Student: Which surface of the target does this minibinder cover? The target is the CS domain of the co-chaperone p23-1 from Arabidopsis thaliana.

Target sequence: SRHPEVKWAETTEKIFLTVVLADTKDTKVNLDPEGVFDFSAKVGPENHVYELKLELADKVNVEESKINIGERSIFCIIEKAEPERWNKLL

Starting binder, 65 residues: QIITFDDEEIEIDLEELKNLDPEFLFEDDDYIYAIIYDENGDDVFGYYDKEKKTLKLFAERYYSQ

Modelled complex:
Amino acid sequence: SRHPEVKWAETTEKIFLTVVLADTKDTKVNLDPEGVFDFSAKVGPENHVYELKLELADKVNVEESKINIGERSIFCIIEKAEPERWNKLL
Amino acid sequence: QIITFDDEEIEIDLEELKNLDPEFLFEDDDYIYAIIYDENGDDVFGYYDKEKKTLKLFAERYYSQ
Repeated sequence: SRHPEVKWAETTEKIFLTVVLADTKDTKVNLDPEGVFDFSAKVGPENHVYELKLELADKVNVEESKINIGERSIFCIIEKAEPERWNKLL
Repeated sequence: QIITFDDEEIEIDLEELKNLDPEFLFEDDDYIYAIIYDENGDDVFGYYDKEKKTLKLFAERYYSQ
């Protein structure tokens, strides 16, 4: 499979995670409380598979996190379980 | 390489925010989350506090596996 490009930013309370992948199909996004982010999607008429697994630096609040599957990207607003700066993504 | 900005707040009302032609992503009771394109055409993630009428902008960093 192929690996999409990822962009990210943080505040004390949140991680903003962008999976840069346009026009996705069969998109699946999963996040667990330990900070494991699992992503898969298909792109194009040949259904090329894109996959991504990230083990985030610390625990997250799944229930308060938000995911937006857009035309150009998948945007995730991930709530940290403990509000603190990570200074790293993984 | 990681580039982190401190939270800088720009005082802006909702009409002014809309004039930046943002791509709106989410809204909850307190916040509006949006993408705003800077003068170079690069996207910048935005986080608008509806009560304070302030916009926080973040430069996103790339991560490669």

Tutor: It covers a sheet face bearing the target's Phe16, Phe75 and Ile77, and pairs its fifth strand with the backbone of target Val6 and Trp8. All structures and outcomes here come from computation, not measurement. Replacements are always in the binder, and the residues they touch belong to the target. Each mutant is made from and compared with the baseline, the best design so far.

Student: What does Thr4Tyr + Arg61Val + Tyr62Asp do?

Tutor: Loop residue Thr4 grazes Arg85; on the fifth strand, Arg61 pairs with Trp8 and Tyr62 touches Glu5 and Lys7. The mutant probably ranks lower. Tyr4 gains contacts, including Trp8, and Val61 keeps the pairing, but Asp62 may be repelled by Glu5.

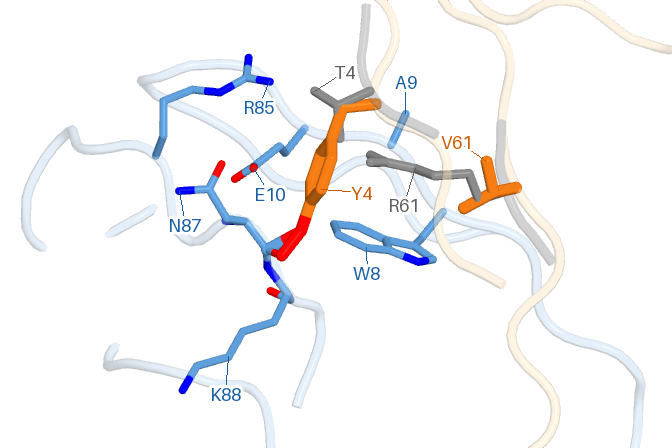
Thr4Tyr + Arg61Val near target Trp8 and Asn87, with old side chains gray, new ones orange and target residues blue. Dashes in these pictures mark polar contacts in a single prediction; the text goes by what most predictions agree on, which may be fewer bonds.

Student: And Glu23Trp + Tyr62Lys + Gln65Asn?

Tutor: Glu23 skims Arg72, Tyr62 meets Glu5 and Lys7, and Gln65 brushes Lys53 and Leu54. The set is predicted to be tolerated. Trp23 reaches Phe75 and Lys62 forms a salt bridge with Glu5, perhaps offset by binder Asp43 losing its bridge to Lys7.

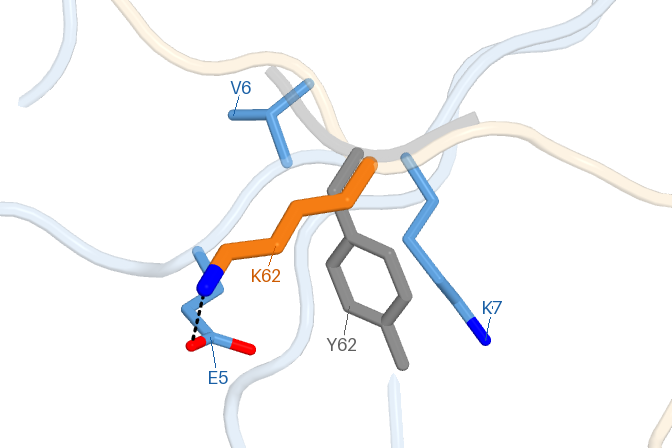
Tyr62Lys beside target Glu5 and Lys7.

Student: What about Phe26Ser + Asp28Glu + Glu60Lys?

Tutor: Phe26, on the second strand, covers Lys66 through Asn68 and Ile77, Asp28 bridges to Lys66, and Glu60 bridges to Lys7 and hydrogen-bonds to Thr18. This is predicted to be damaging. No reliable placement emerges, so repulsion between Lys60 and target Lys7 is only a guess.

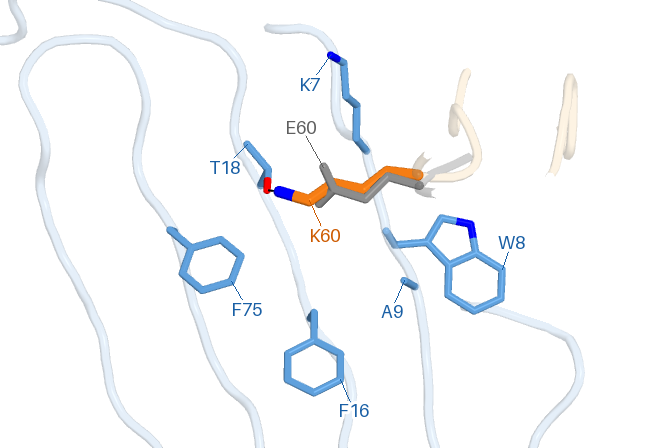
Glu60Lys with target Lys7 and Thr18.

Student: How does Thr4Ile + Glu60Val + Gln65Leu fare?

Tutor: Thr4 and Gln65 make glancing contacts, while Glu60 engages Lys7, Trp8 and Thr18. The mutant ranks about level. Val60 still touches Lys7 and Trp8, and Leu65 finds Leu52 and Leu54, so nonpolar contact may replace the lost polar bonds.

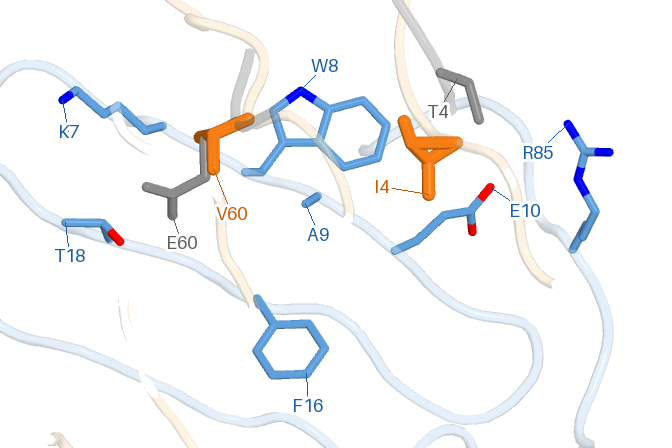
Glu60Val + Thr4Ile near target Lys7, Trp8 and Glu10.

Student: And Glu23Trp + Ala59Met + Arg61Leu?

Tutor: Glu23 and Ala59 graze Arg72 and Ala9 respectively, and Arg61 pairs with Trp8. These replacements are predicted to be harmless. Trp23 meets Gly70 and Phe75, Met59 adds little, and Leu61 keeps the pairing, presumably because it runs through the backbone.

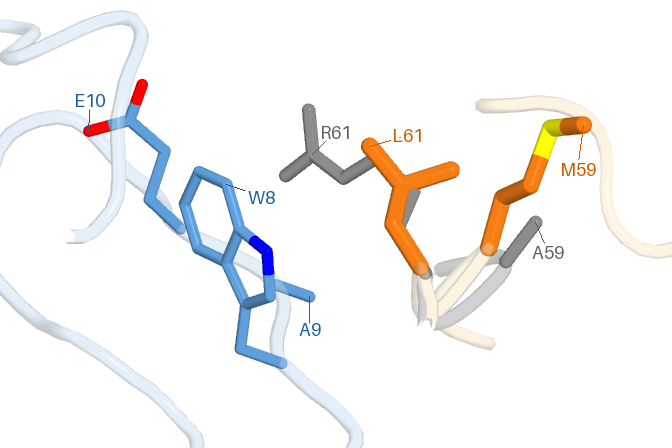
Arg61Leu + Ala59Met beside target Trp8 and Ala9.

Student: What happens with Phe26Thr + Glu60Tyr + Tyr62Glu?

Tutor: Phe26 lies against the patch around Ile77, and Glu60 and Tyr62 both touch Lys7. The modelled interface holds steady. Thr26 contacts Phe75 and Ile77, and Tyr60 keeps the Thr18 hydrogen bond, possibly cushioning the like charges of Glu62 and target Glu5.

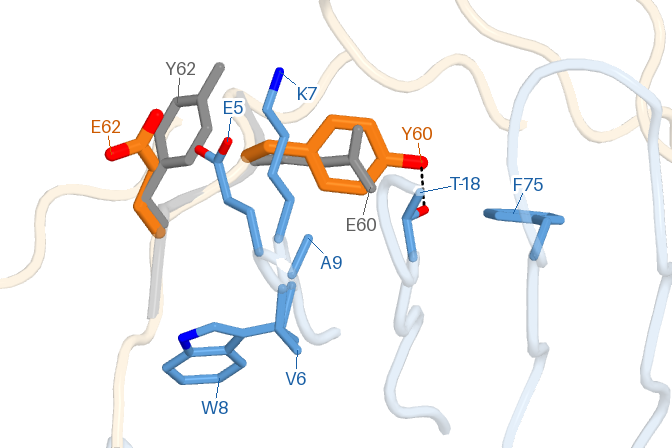
Glu60Tyr + Tyr62Glu with target Glu5, Lys7 and Thr18.

Student: And Phe26Gly + Phe58Tyr + Tyr63Leu?

Tutor: Phe26 covers that same patch; Phe58 touches Ala9, Thr11 and Phe16; Tyr63 pairs with Val6 and meets Leu89 and Leu90. The ranking hardly moves. The binder shifts, Gly26 loses contact and Tyr58 keeps only Thr11, but Leu63 adds packing against Val6 and Leu54, which may compensate.

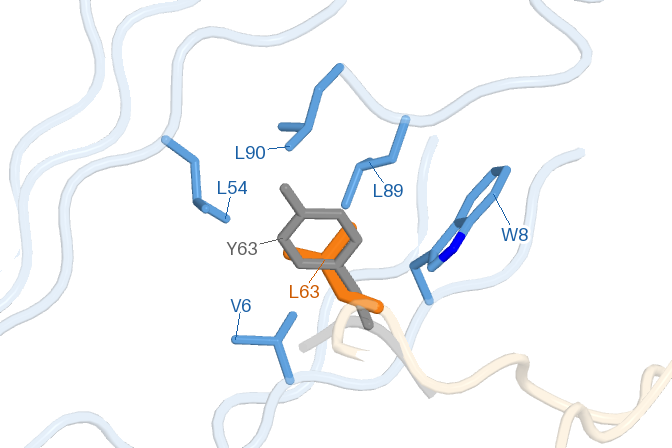
Tyr63Leu among target Val6, Leu54, Leu89 and Leu90.

Student: What of Asn19Asp + Phe26Gly + Arg61Tyr?

Tutor: Asn19, in the helix, has no lasting partner; Phe26 reaches Ile77 and its neighbours, and Arg61 pairs with Trp8. The combination is expected to hurt. It yields no dependable binding arrangement, so contacts cannot explain why.

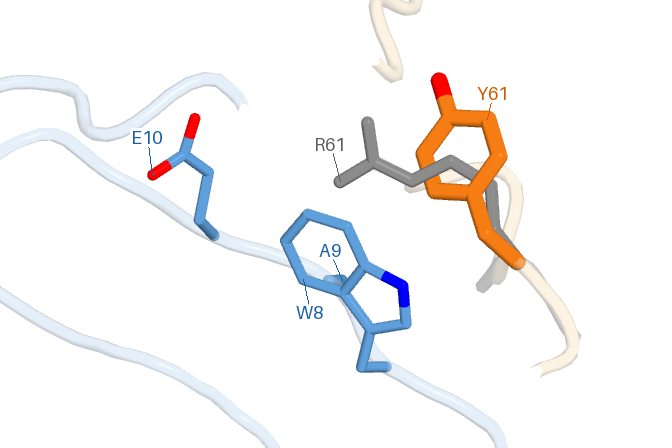
Arg61Tyr beside target Trp8.

Student: And Thr4Asn + Phe26Gly + Tyr63Leu?

Tutor: Thr4 brushes Arg85, Phe26 covers the Ile77 patch, and Tyr63 touches Leu89 and Leu90. This is predicted to be tolerated. The binder shifts, with Asn4 and Gly26 disengaged, while Leu63 again nestles among Val6 and the target's leucines, plausibly balancing the loss.

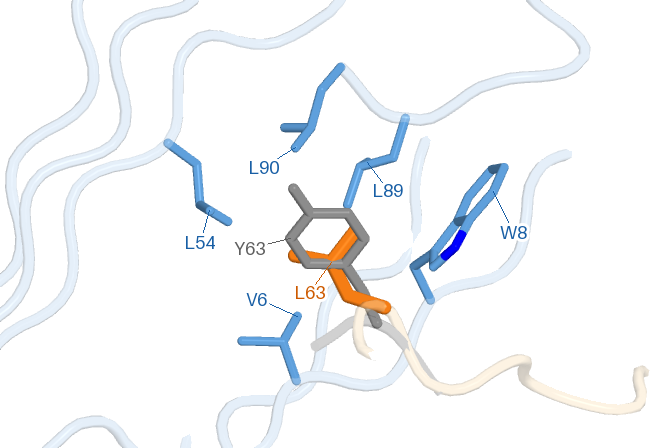
Tyr63Leu with target Val6, Leu54 and Leu90.

Student: What comes of Leu25Thr + Phe45Arg + Tyr62Arg?

Tutor: Leu25 rests on Phe75, fourth-strand Phe45 on Phe16 and Ile77, and Tyr62 on Glu5 and Lys7. The mutant ranks about the same. Thr25 makes little contact, but Arg45 hydrogen-bonds to Thr18 and Arg62 bridges to Glu5, perhaps making up for lost packing.

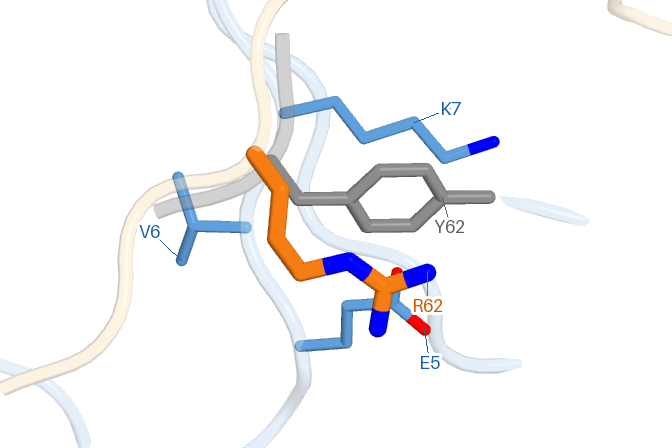
Tyr62Arg beside target Glu5 and Lys7.

Student: How about Asp43Glu + Phe58Tyr + Tyr63Leu?

Tutor: Asp43 bridges to Lys7, Phe58 touches Ala9, Thr11 and Phe16, and Tyr63 meets Leu89 and Leu90. The modelled interface improves, making this the baseline. Glu43 keeps the bridge, Tyr58 retains Thr11 and Phe16, and Leu63 adds packing against Val6 and Trp8. Leucine may suit that nonpolar corner, though no replacement is isolated.

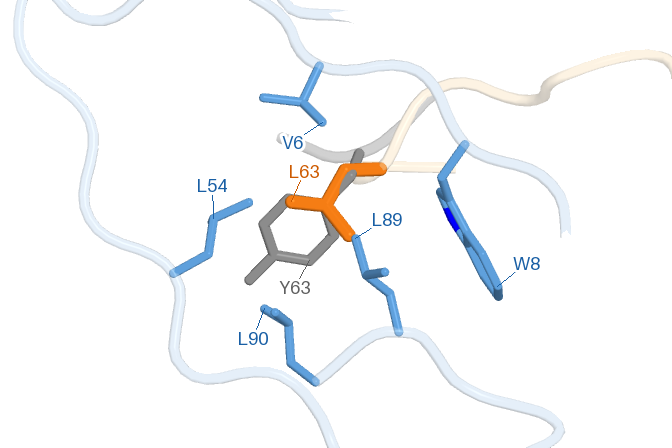
Tyr63Leu among target Val6, Trp8, Leu89 and Leu90.

Student: And Asn19Asp + Phe26Met + Glu60Leu?

Tutor: In this baseline Asn19 has no steady partner, Phe26 touches only Lys66, and Glu60 engages Lys7, Trp8 and Thr18. The mutant ranks far higher and becomes the baseline. The binder shifts: Met26 spans Lys66, Asn68, Phe75 and Ile77, Leu60 lies along Lys7, and Asp19 stays free. Binder Tyr33 gains Phe16 and Phe75, and binder Asp28 regains its Lys66 bridge. Flexible methionine may help the sheets settle together, but the credit belongs to the set.

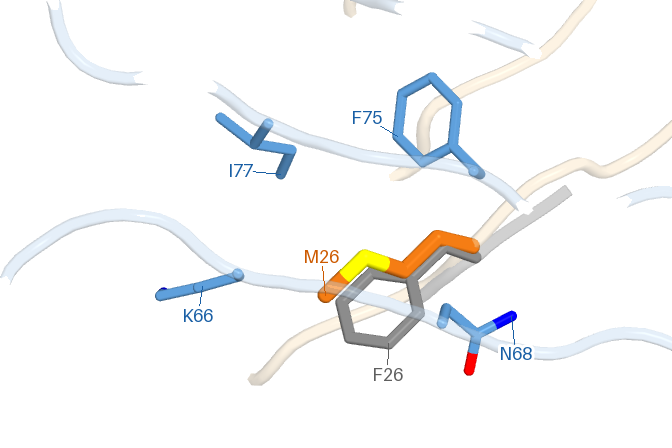
Phe26Met with target Lys66, Asn68, Phe75 and Ile77, the old binder overlaid on the new placement.

Student: What does Phe45Gln + Ala59Arg + Tyr62Ile do?

Tutor: Phe45 now covers Ala9, Phe16 and Phe75, Ala59 skims Trp8 and Ala9, and Tyr62 touches Lys7. This is predicted to be slightly harmful. Arg59 adds little and Ile62 meets Glu5 and Lys7. Gln45 keeps only Phe75 and binder Tyr58 leaves Thr11, which may explain the dip.

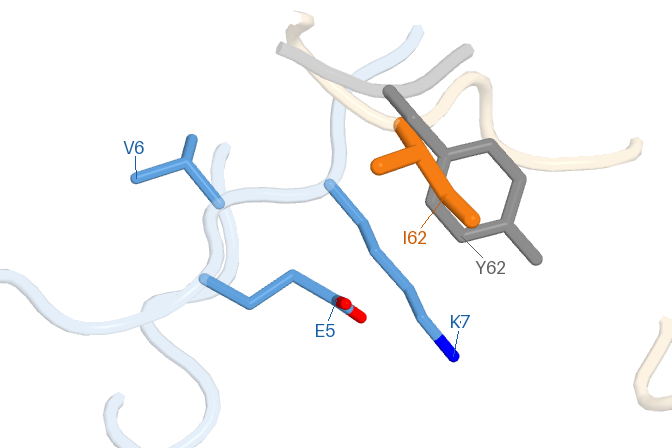
Tyr62Ile beside target Glu5 and Lys7.

Student: And Tyr58Leu + Tyr62Asp + Leu63Ser?

Tutor: Tyr58 touches Thr11, Tyr62 meets Lys7, and Leu63 fills the corner by Val6. The set is predicted to be harmless. Asp62 sits near like-charged Glu5 and Ser63 loses the target's leucines, but an extra hydrogen bond from Ser63 to Val6, plus Leu58 reaching Ala9 and Phe16, may compensate.

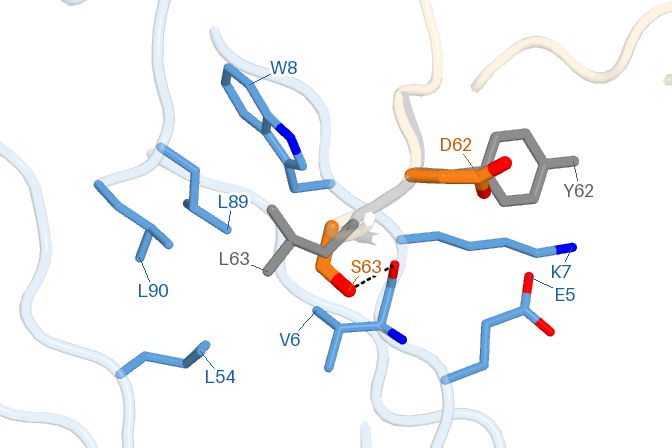
Leu63Ser + Tyr62Asp near target Glu5, Val6 and Leu90.

Student: How does Leu25Gln + Tyr47Gln + Glu51Lys fare?

Tutor: Leu25 touches Phe75 and makes a backbone hydrogen bond to Asn68, Tyr47 rests on Phe16, and loop residue Glu51 is unengaged. The modelled interface stays about level. Gln25 keeps both contacts and hydrogen-bonds to Thr18, perhaps offsetting Gln47 merely brushing Phe16. Lys51 remains free.

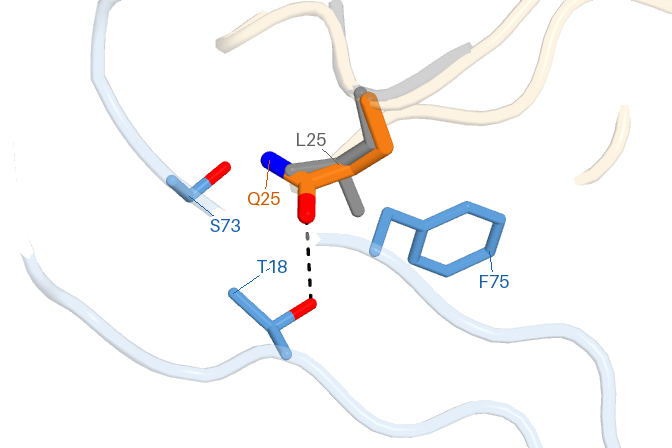
Leu25Gln with target Thr18 and Phe75.

Student: And Leu25Gln + Phe45Glu + Lys52Arg?

Tutor: Leu25 meets Asn68 and Phe75, Phe45 covers Ala9, Phe16 and Phe75, and Lys52 has no lasting partner. The mutant ranks far lower. Gln25 keeps its contacts and Arg52 stays free, while Glu45 abandons the nonpolar patch for a bridge to Lys7. Since Gln25 is tolerated in the previous mutant, the acid is the likely culprit.

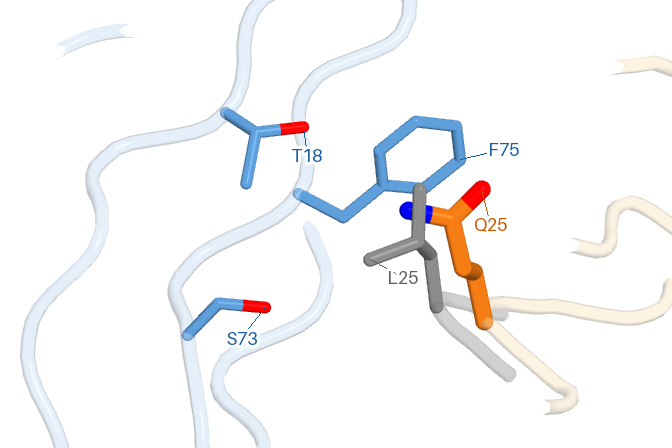
Leu25Gln near target Thr18, Ser73 and Phe75.

Student: What about Tyr33Met + Phe45Ile + Tyr47Val?

Tutor: All three rings touch Phe16; third-strand Tyr33 also covers Phe75 and Ile77, and Phe45 covers Ala9 and Phe75. The modelled interface deteriorates sharply. Met33 loses Phe16, while Ile45 and Val47 touch only that residue. Together, the smaller side chains probably cover this face too thinly.

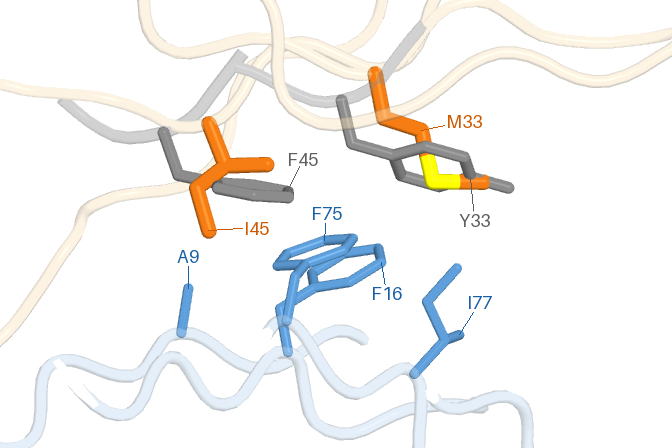
Tyr33Met + Phe45Ile with target Phe16, Phe75 and Ile77.

Student: And Phe5Arg + Ile35Trp + Tyr62Arg?

Tutor: Phe5 rests on Arg85, Ile35 grazes Lys7, and Tyr62 lies against Lys7. This is predicted to be tolerated. Trp35 meets Lys7 and Thr18. Arg5 hydrogen-bonds to Glu10 and Arg62 bridges to Glu5, but their closeness to positive Arg85 and Lys7, respectively, may cancel the gains.

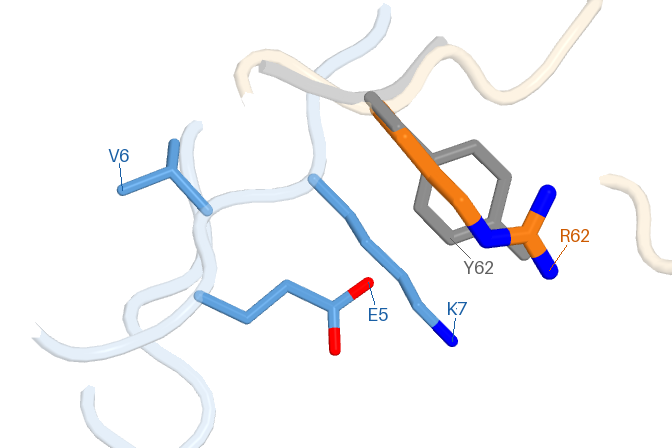
Tyr62Arg with target Glu5, Val6 and Lys7.

Student: What happens with Phe45Gln + Tyr47Gln + Arg61Tyr?

Tutor: Phe45 covers Ala9, Phe16 and Phe75, Tyr47 touches Phe16, and Arg61 pairs with Trp8. The set is predicted to be advantageous and becomes the baseline. Gln45 holds Ala9 and Phe16, Gln47 skims Phe16, and Tyr61 keeps the pairing and packing with Trp8. Binder Tyr58 regains Phe16, which may help, though the contacts do not fully explain the gain.

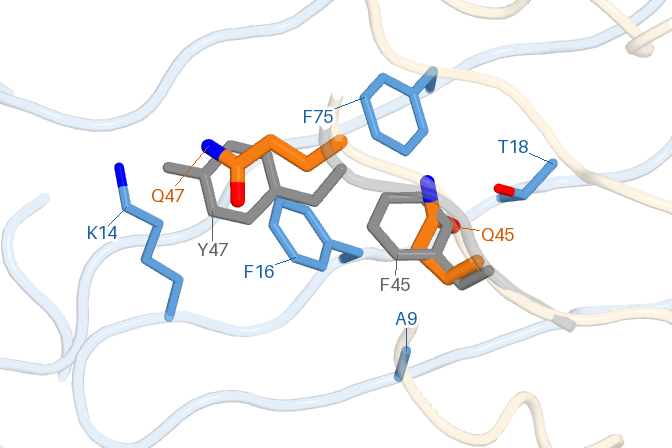
Phe45Gln + Tyr47Gln near target Ala9, Phe16 and Phe75.

Student: Which design ranks highest overall?

Tutor: That one, which is predicted to be far better than the start. It carries Asn19Asp + Phe26Met + Asp43Glu + Phe45Gln + Tyr47Gln + Phe58Tyr + Glu60Leu + Arg61Tyr + Tyr63Leu.

Final binder: QIITFDDEEIEIDLEELKDLDPEFLMEDDDYIYAIIYDENGDEVQGQYDKEKKTLKLYALYYLSQ

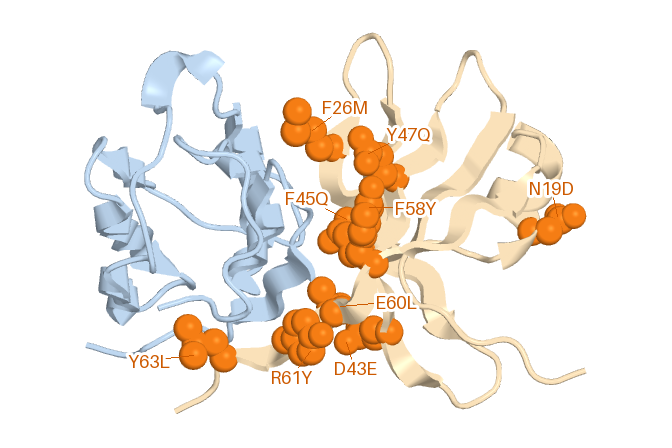
The whole final complex, target pale blue and binder pale orange, with side chains that differ from the start as orange spheres.

Student: So what does this target want from a binder?

Tutor: The predictions favor a strand whose positions 61 and 63 pair with the backbone of target Trp8 and Val6. Both accept several side chains, with tyrosine and leucine in the best design. Across target Phe16, Phe75 and Ile77, they favor broad nonpolar cover from binder Leu25, Met26, Tyr33 and Tyr58. At the edges, binder Asp28 and Glu43 offer acids to target Lys66 and Lys7, while position 60 can be nonpolar.

Binder position 45 can take phenylalanine, glutamine or arginine, depending on its company, but the predictions argue against an acid there, and against shrinking 33, 45 and 47 together. Lysine at 60 is also suspect. Because replacements come in sets, each of these preferences is an inference.